A tyrosine at the end of a helix marks the site considered here, on a LuxR-family two-component transcriptional regulator from Bacteroidota. Beside it lie a short loop and a largely hydrophobic helical surface. All effects on binding described below were predicted from modelled structures, and none was measured.

Target sequence, possibly a single domain of the protein: MRTTMTKVIIIDRDLQLHQLYGSYFENAPEYELIGIYDKVSAVLYDMGRSMPDIIISEVSLSGISGLEGIEHLRKRDASIKILIMSQQSDFEIIKKAFKKGANGYLTKPVTRNRLFHALDSIQQYGAALGHDVAKMIISSFQRKPLKTFSKRENQIIEYLGQGFTYKDIAEKLFVTPSTVNFHIQNIYLKLNVNSKSEALEKLRQLEAFQLDHS

Starting design, a helical minibinder of 69 residues: MTEEEKIKKIVIFEILAYLMIAALIGKLTKEQKARLEELYDMFEEGDPDIEKELEELVAEVQKDIAKEN

Predicted complex (target, then binder):
């Protein structure tokens, strides 16, 4: 049970969103919205009187941008958690926000449930990402093509070709039979097939094609 | 999927988010980044045997960050 409320401020120049976001906090007993501002400079002016725990900021602001604001806010209090909530979904902007010290990034629109889930995640794990942002980050790591099988899937494919049962495969891989079945269903989805015999035939075709063209 | 499994998947994603941010800002070694990529593949596929490796990687990264400061 929490004994103090987490103090939150919001920086966004869209006045219609001020009303919407204010309504989100009316029934949020763990979080207190102590201010909504349209500029970073207004927040910096007020921080001598009231210190927030979390600052939620847009990127596109008049004067000091939300990205520049991260550095200014950190100079005032290094312990503040910063969540970006923005229409900006460009990866270089997202990367810059995190390099400057943001703890989370959500792309608009943000529902009440998504907002409070992100605040809880920042408080508990120090980070929050929308699923779309997470996919962009992982994609930047030069991942394998989508039709490439994972290491675990390749291990299972090998044993399937040898005629082993799900139980035998589970024992060989030190996992449960339900885990093996889970991977086999993913293999079928990647191959667009509905049965073991179809999967094995498709795999033989793919292996022969790759040898002919490599 | 049970409600317990749904909650577990949410928690796993929140921990992955921490590691993804750490990777993006240069706090993971090359080997740790490769391990994160594999964990994300396991998460996307819904592999239930992700927790031990995830916990080990988080602990390593947190320890590495503490040494830098």
């Amino acid at each position: 049970m929490r004994t103090t409320m987490t103090k939150v401020i919001i920086i966004d120049r869209d006045l219609q969103l001020h009303q919407l976001y204010g309504s989100y906090f009316e029934n949020a007993p763990e979080y207190e919205l102590i201010g909504i501002y349209d500029k970073v400079s207004a927040v910096l002016y007020d921080m001598g009187r009231s210190m927030p725990d979390i600052i939620i900021s847009e990127v596109s602001l008049s004067g000091i941008s939300g990205l520049e604001g991260i550095e200014h806010l950190r100079k005032r209090d290094a312990s503040i958690k910063i969540l970006i909530m923005s229409q900006q979904s460009d990866f270089e902007i997202i990367k810059k926000a995190f390099k400057k010290g943001a703890n989370g990034y959500l792309t608009k629109p943000v529902t009440r449930n998504r907002l409070f889930h992100a605040l809880d995640s920042i408080q508990q794990y120090g980070a929050a990402l929308g699923h779309d942002v997470a996919k962009m980050i992982i994609s930047s790591f030069q991942r394998k093509p989508l039709k490439t099988f994972s290491k675990r899937e390749n291990q299972i494919i090998e044993y399937l070709g040898q005629g082993f049962t799900y139980k035998d495969i589970a024992e060989k891989l030190f996992v449960t039979p339900s885990t093996v079945n889970f991977h086999i269903q993913n293999i079928y989805l990647k191959l667009n097939v509905n049965s073991k015999s179809e999967a094995l035939e498709k795999l033989r075709q793919l292996e022969a094609f790759q040898l002919d063209h490599s | 999927m049970t409600e317990e499994e749904k909650i577990k998947k949410i928690v796993i994603f929140e921990i992955l988010a921490y590691l993804m941010i750490a990777a993006l800002i240069g706090k993971l070694t090359k080997e740790q980044k490769a391990r994160l990529e594999e964990l994300y593949d396991m998460f996307e596929e819904g592999d239930p045997d992700i927790e031990k490796e995830l916990e080990e990687l988080v602990a390593e990264v947190q320890k590495d960050i503490a040494k830098e400061n």

The binder's first helix ran from that tyrosine, the target's Tyr125, past Leu129 to Phe98, while its second helix met Ile138 and Phe141. Each step applied its swaps to the best design so far and was compared with it.

## Step 1: Positions 17 and 43

A17S+F43Y was predicted to be advantageous and was carried forward. Each swap added a hydroxyl group. In the binder's first helix, Ser17 rested on the target's Leu129 as alanine had. In the second, Tyr43 grazed the target's His131, where phenylalanine had made no lasting contact. These small differences did not clearly explain the gain.

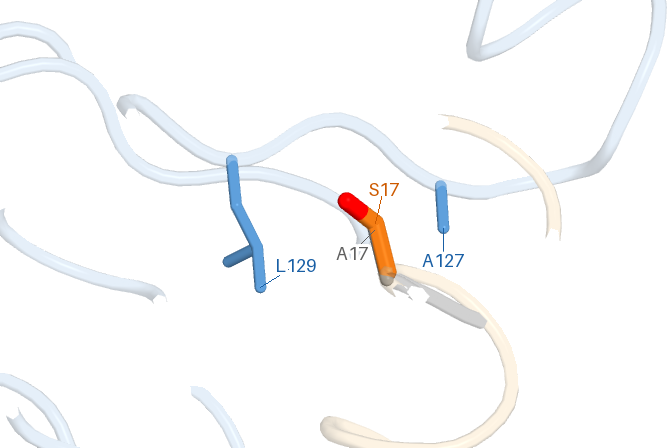
A17S beside the target's Ala127 and Leu129, with the old side chain gray, the new one orange and target residues blue. Only one of the repeated predictions is pictured each time, with dashes for its possible hydrogen bonds; only those that persist from model to model count as bonds in the text.

## Step 2: Positions 14 and 25

The prediction for E14L+I25Y was severely damaging, with no reliable binding arrangement. The binder's Glu14 had hydrogen-bonded to the target's His117 and lain against Ser121 and Tyr125, while Ile25 had touched Phe98 and Lys99. Leucine cannot make that bond, and tyrosine may have been too bulky at 25, but neither effect was isolated.

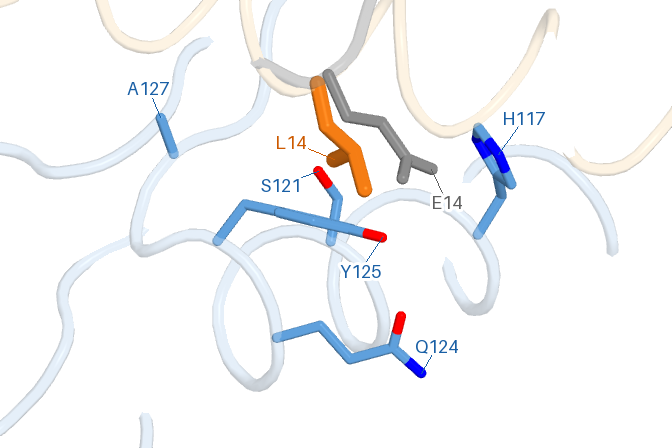
E14L laid onto the earlier pose, near the target's His117, Ser121 and Tyr125.

## Step 3: Positions 14 and 37

E14I+E37D was predicted to be highly damaging. The binder's Ile14 still met the target's Ser121 and Tyr125 but lacked the bond to His117. Asp37 traded contact with the target's Phe141 for a hydrogen bond to Gln142. The binder's Val11 and Ile15 also came off Tyr125, suggesting that the branched isoleucine had disturbed its neighbours.

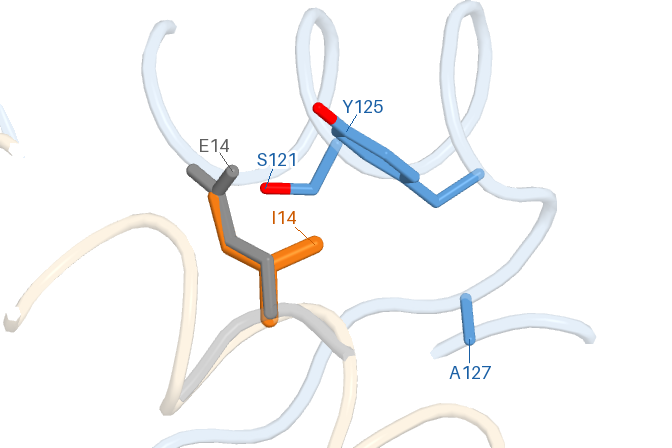
E14I with the target's Ser121, Tyr125 and Ala127, the old binder overlaid on the new pose.

## Step 4: Positions 15 and 26

For I15V+G26Y, the computed effect was strongly damaging. Valine, a carbon shorter than the binder's Ile15, no longer reached the target's Tyr125. Loop position 26 made no steady contact either way, though replacing glycine can strain a turn. Either swap could have been responsible.

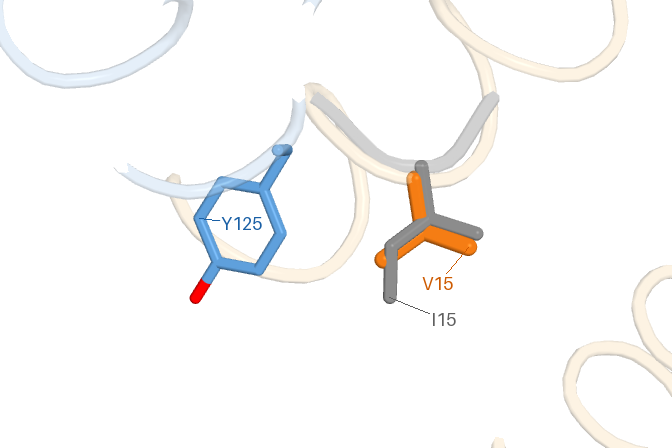
I15V and the target's Tyr125, the old binder overlaid on the new pose.

## Step 5: Positions 11 and 21

V11L+I21L was predicted to be very damaging and left the binder's placement uncertain. Its Val11 had leaned on the target's Tyr125, and Ile21 had nestled among Phe98, Ala127 and Leu129. Both replacements remained hydrophobic, so side-chain shape probably mattered at one or both positions.

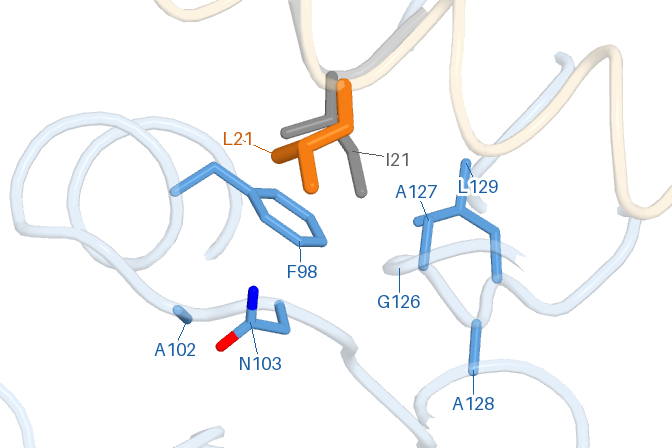
I21L among the target's Phe98, Ala127 and Leu129.

## Step 6: Positions 13, 17, 23 and 37

Together, F13L+S17P+A23L+E37H proved heavily damaging in the model. The binder's Leu13 lost the phenylalanine's contacts with the target's His131 and Ala134. Pro17 touched Ala127, Ala128 and Leu129, but proline lacks the backbone NH that a helix needs and may have distorted it. The binder's Leu23 and His37 stayed on the target's Phe141, with His37 also reaching Gln142. Meanwhile, the binder's Val11 left Tyr125 and its Glu14 left Ser121.

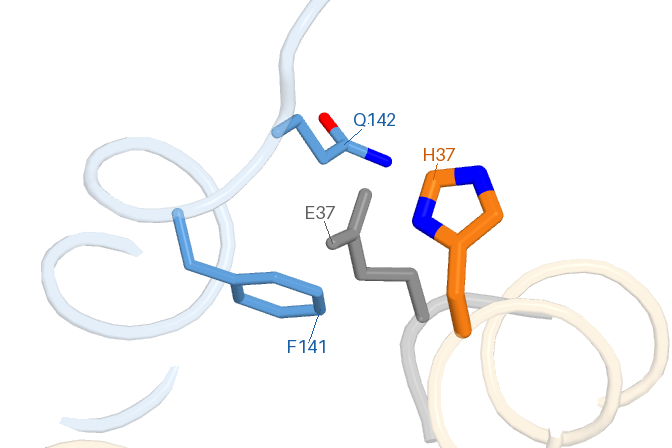
E37H next to the target's Phe141 and Gln142.

## Step 7: Positions 14 and 15

E14G+I15L was predicted to be advantageous and became the best design so far. The binder's Gly14 gave up the bond to the target's His117 and only brushed Ser121 and Tyr125, so that bond was evidently dispensable. Leu15 maintained contact with Tyr125 while the binder's Val11 loosened from it, and the binder's Tyr43 gained a hydrogen bond to the target's His131. Removing the side chain at 14 may have let the helix settle more comfortably, although leucine could equally have helped.

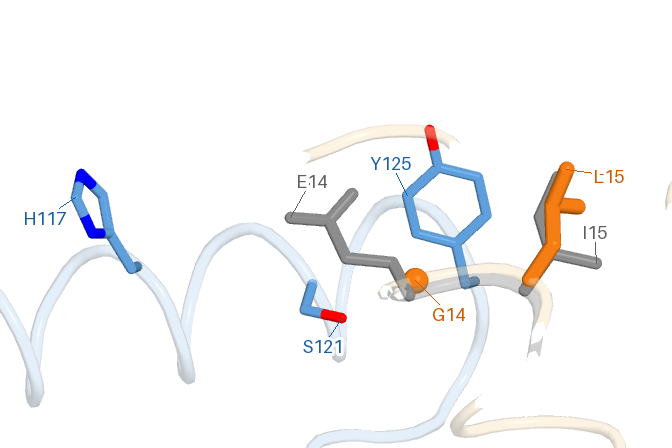
E14G+I15L facing the target's His117, Ser121 and Tyr125.

## Step 8: Positions 10, 11, 25 and 37

The model found I10D+V11T+I25V+E37I advantageous, and all four swaps were kept. Threonine resembles valine in shape but carries a hydroxyl, and the binder's Thr11 both pressed against the target's Tyr125 and hydrogen-bonded to it. Asp10 skimmed the same ring, which isoleucine had not reached. Val25 preserved the contacts with the target's Phe98 and Lys99. Ile37 replaced a charge beside the target's Phe141 with a hydrophobic surface and also touched Gln142. The swaps at 11 and 37 were plausible contributors, but neither was tested alone.

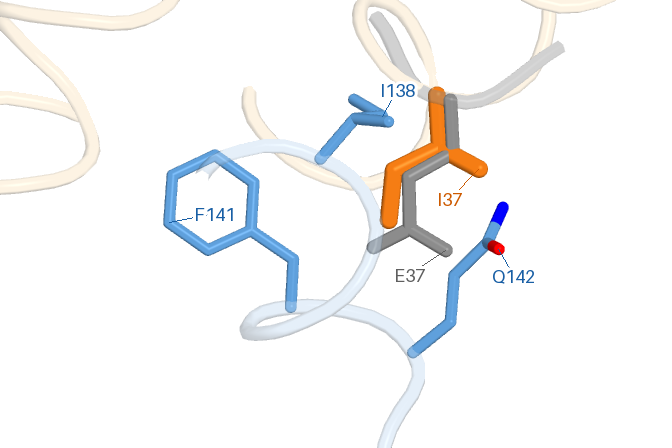
E37I alongside the target's Ile138, Phe141 and Gln142.

## Step 9: Positions 21, 23, 24 and 40

I21A+A23I+L24Q+Y40F was predicted to be severely damaging, and no dependable complex emerged. The binder's Leu24 had sat among the target's Phe91, Lys95, Phe98, Ile137 and Phe141. A polar glutamine there, with Ile21 cut back to alanine, probably undermined the hydrophobic centre of the interface. The other swaps added bulk beside the target's Phe141 and removed a hydroxyl from the ring resting on Ile138.

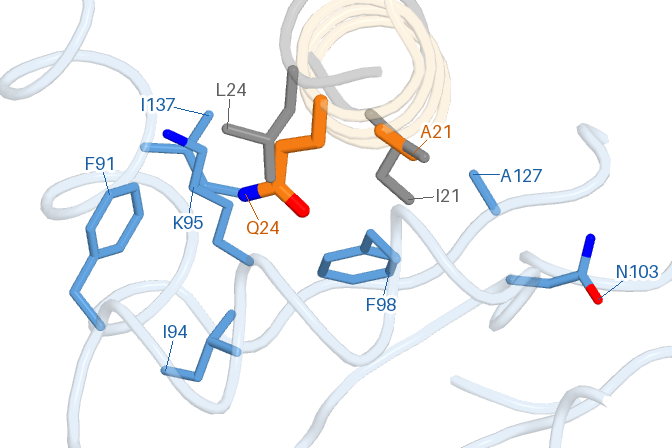
L24Q and I21A laid onto the earlier pose, near the target's Phe91, Phe98, Ala127 and Ile137.

## Step 10: Positions 14, 23, 33 and 44

A strongly damaging effect was computed for G14D+A23V+K33A+E44D. The binder's Asp14 hydrogen-bonded to the target's His117 and Ser121 and touched Tyr125, but Thr11 lost its entire hold on that tyrosine. Val23 remained on the target's Phe141, whereas Ala33 no longer reached it, and Asp44 lost a faint contact with the target's Lys135. The new hydrogen bonds apparently did not compensate.

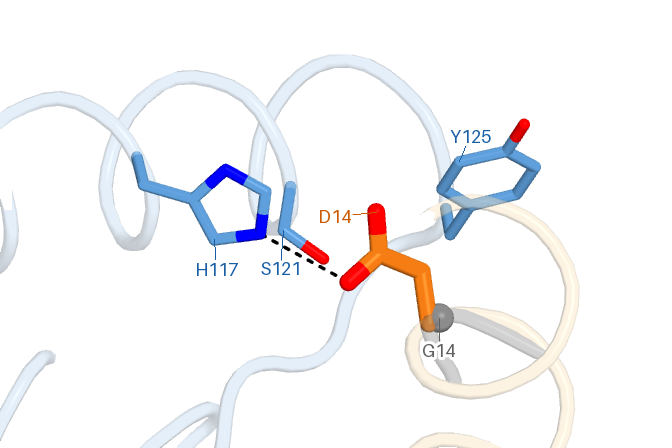
G14D with the target's His117, Ser121 and Tyr125, the old binder overlaid on the new pose.

## Step 11: Positions 21 and 23

I21F+A23K was predicted to be highly damaging. The binder's Phe21 reached toward the target's Phe91, Ile94, Val133 and Ile137, while Lys23 lost alanine's contact with Phe141. The whole binder shifted. Its Phe13 picked up the target's Ile138 and its Tyr18 met Phe98 and Ala127, but Met20 left Leu129 and Ala134, and Thr11 lost its bond to Tyr125. The larger ring may have gained its contacts by pushing the helix out of place.

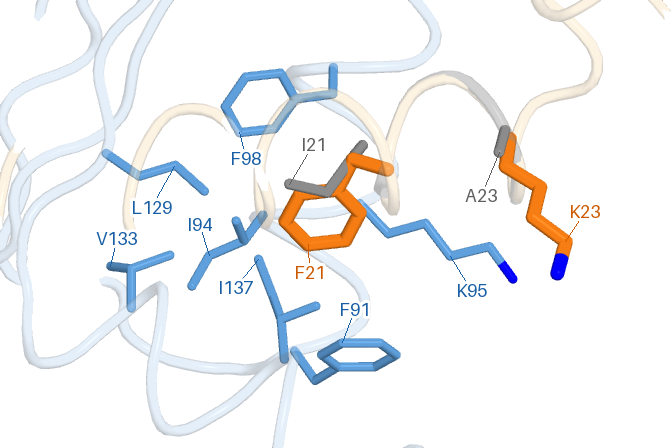
I21F+A23K with the target's Phe91, Phe98, Leu129 and Ile137, the old binder overlaid on the new pose.

## Step 12: Positions 13, 17, 33 and 43

With F13M+S17K+K33Q+Y43I, the predicted result was very damaging, and the binder could not be placed with confidence. Its Phe13 had covered the target's Leu129, His131 and Ala134, and Ser17 had fitted against Ala127 and Leu129. Losing the ring and putting a long, charged lysine against that loop were plausible causes. The remaining swaps altered Lys33, which had lain on the target's Phe141, and Tyr43, by then only grazing His131.

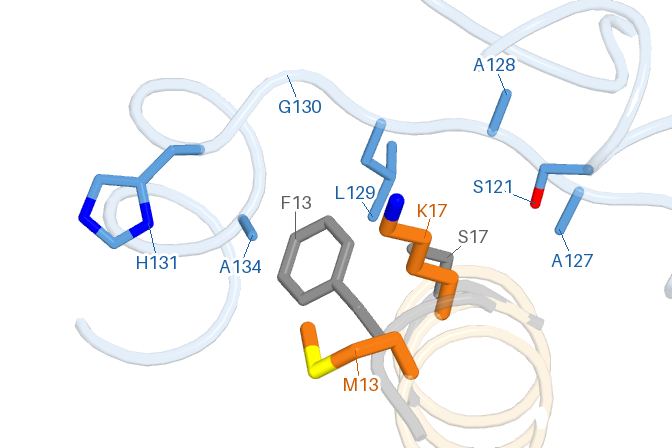
S17K and F13M near the target's Ala127, Leu129, His131 and Ala134.

## Step 13: Positions 8 and 51

K8R+E51L was predicted to be tolerated, with little change, and was not kept. These positions, in the binder's first and third helices, made no sustained target contact before or after, which likely explained the neutral result.

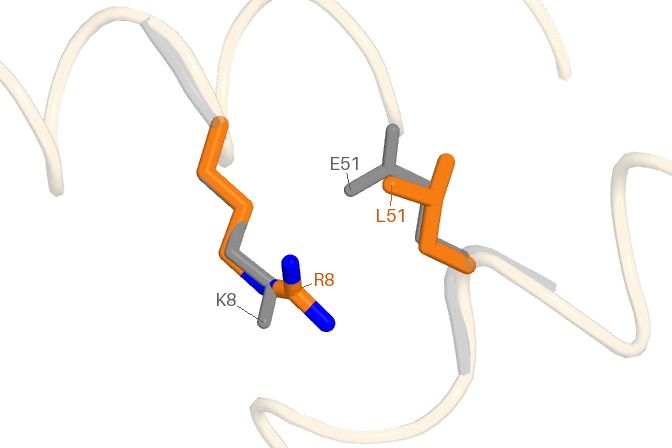
K8R+E51L, the old binder overlaid on the new pose, with no target residue close enough to draw.

## Step 14: Positions 13, 24, 25 and 36

F13Y+L24Y+V25I+L36V was damaging in the prediction, though less so than the earlier setbacks. The binder's Tyr13 hydrogen-bonded to the target's His131 and Leu129 backbone but no longer packed against Leu129 or Ala134. Tyr24 kept leucine's partners, added Ile94 and bonded to the Phe91 backbone. Ile25 still met the target's Phe98 and Lys99, and Val36 lost a slight touch on Phe141. Burying a hydroxyl means stripping away its water, a cost the new bonds may not have repaid.

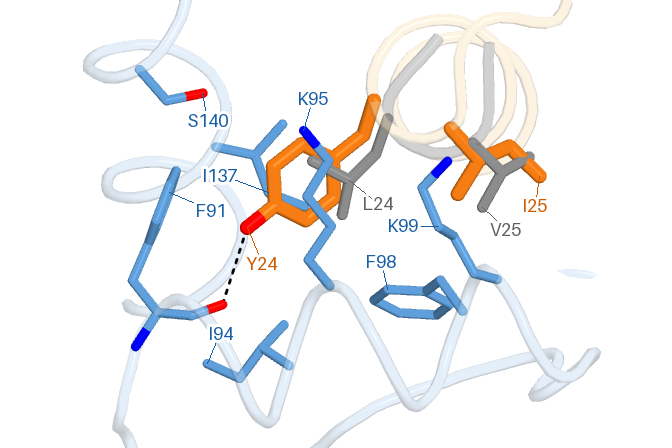
L24Y and V25I among the target's Phe91, Ile94, Phe98 and Lys99, the old binder overlaid on the new pose.

## Step 15: Positions 7 and 34

The model treated I7E+A34Q as tolerated, and the best design so far stood. Neither binder position engaged the target steadily with either side chain, so the added polarity seemed to matter little.

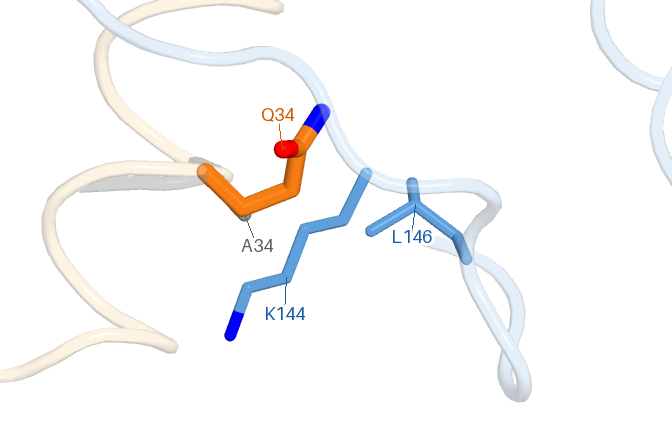
A34Q near the target's Lys144 and Leu146, the old binder overlaid on the new pose.

## Step 16: Positions 33 and 34

K33I+A34Q was predicted to be tolerated, without a gain, and was set aside. The binder's Ile33 lay on the target's Phe141 as lysine had, suggesting that this contact needed a carbon surface more than a charge. Gln34 again had no steady partner, and the binder's Leu36 gained contact with the target's Ile138.

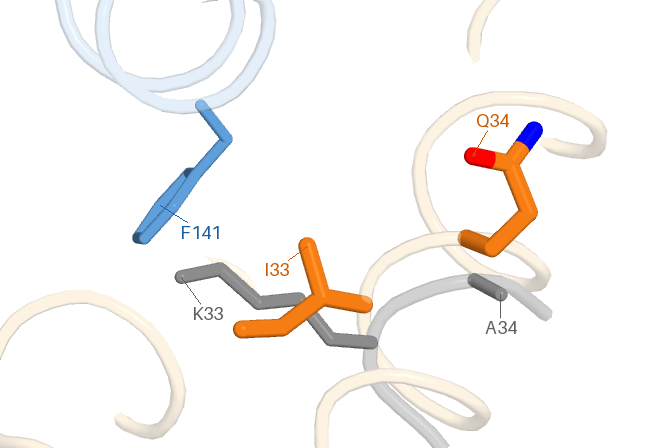
K33I+A34Q beside the target's Phe141.

## What the target wants

The best design came from step 8 and combined I10D+V11T+E14G+I15L+A17S+I25V+E37I+F43Y. It was predicted to be far better than the start, with a confidently modelled interface.

Final sequence: MTEEEKIKKDTIFGLLSYLMIAALVGKLTKEQKARLIELYDMYEEGDPDIEKELEELVAEVQKDIAKEN

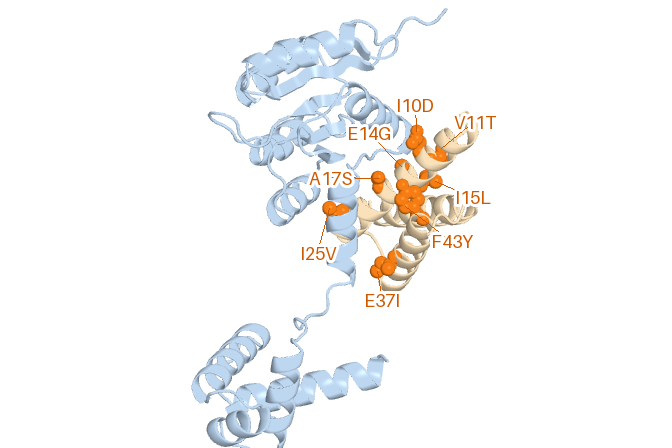
The final complex, with the target pale blue, the binder pale orange and side chains that differ from the start as orange spheres.

Because swaps always came in groups, the preferences at single positions remain inferences. The predictions favored a hydrophobic centre on the binder's first helix: Met20 across the target's Leu129, Ala134, Ile137 and Ile138, with Ile21, Leu24 and Val25 around Phe98. At the target's Tyr125, they favored a small hydrogen-bonding Thr11, a Leu15 long enough to reach the ring, and glycine at 14. Near the target's Leu129, the binder did best with phenylalanine at 13 and a small residue at 17. The target's Phe141 suited carbon surfaces, supplied by Ala23, the Lys33 chain and Ile37, while the binder's Tyr40 covered Ile138.

The predictions argued against reshaping Ile21, enlarging Ala23, or placing polar groups at 24, proline or lysine at 17, or tyrosine at 25. They also disfavored designs that gained hydrogen bonds while giving up established packing. Binder positions 7, 8, 34 and 51, without steady target contacts, appeared freer to vary.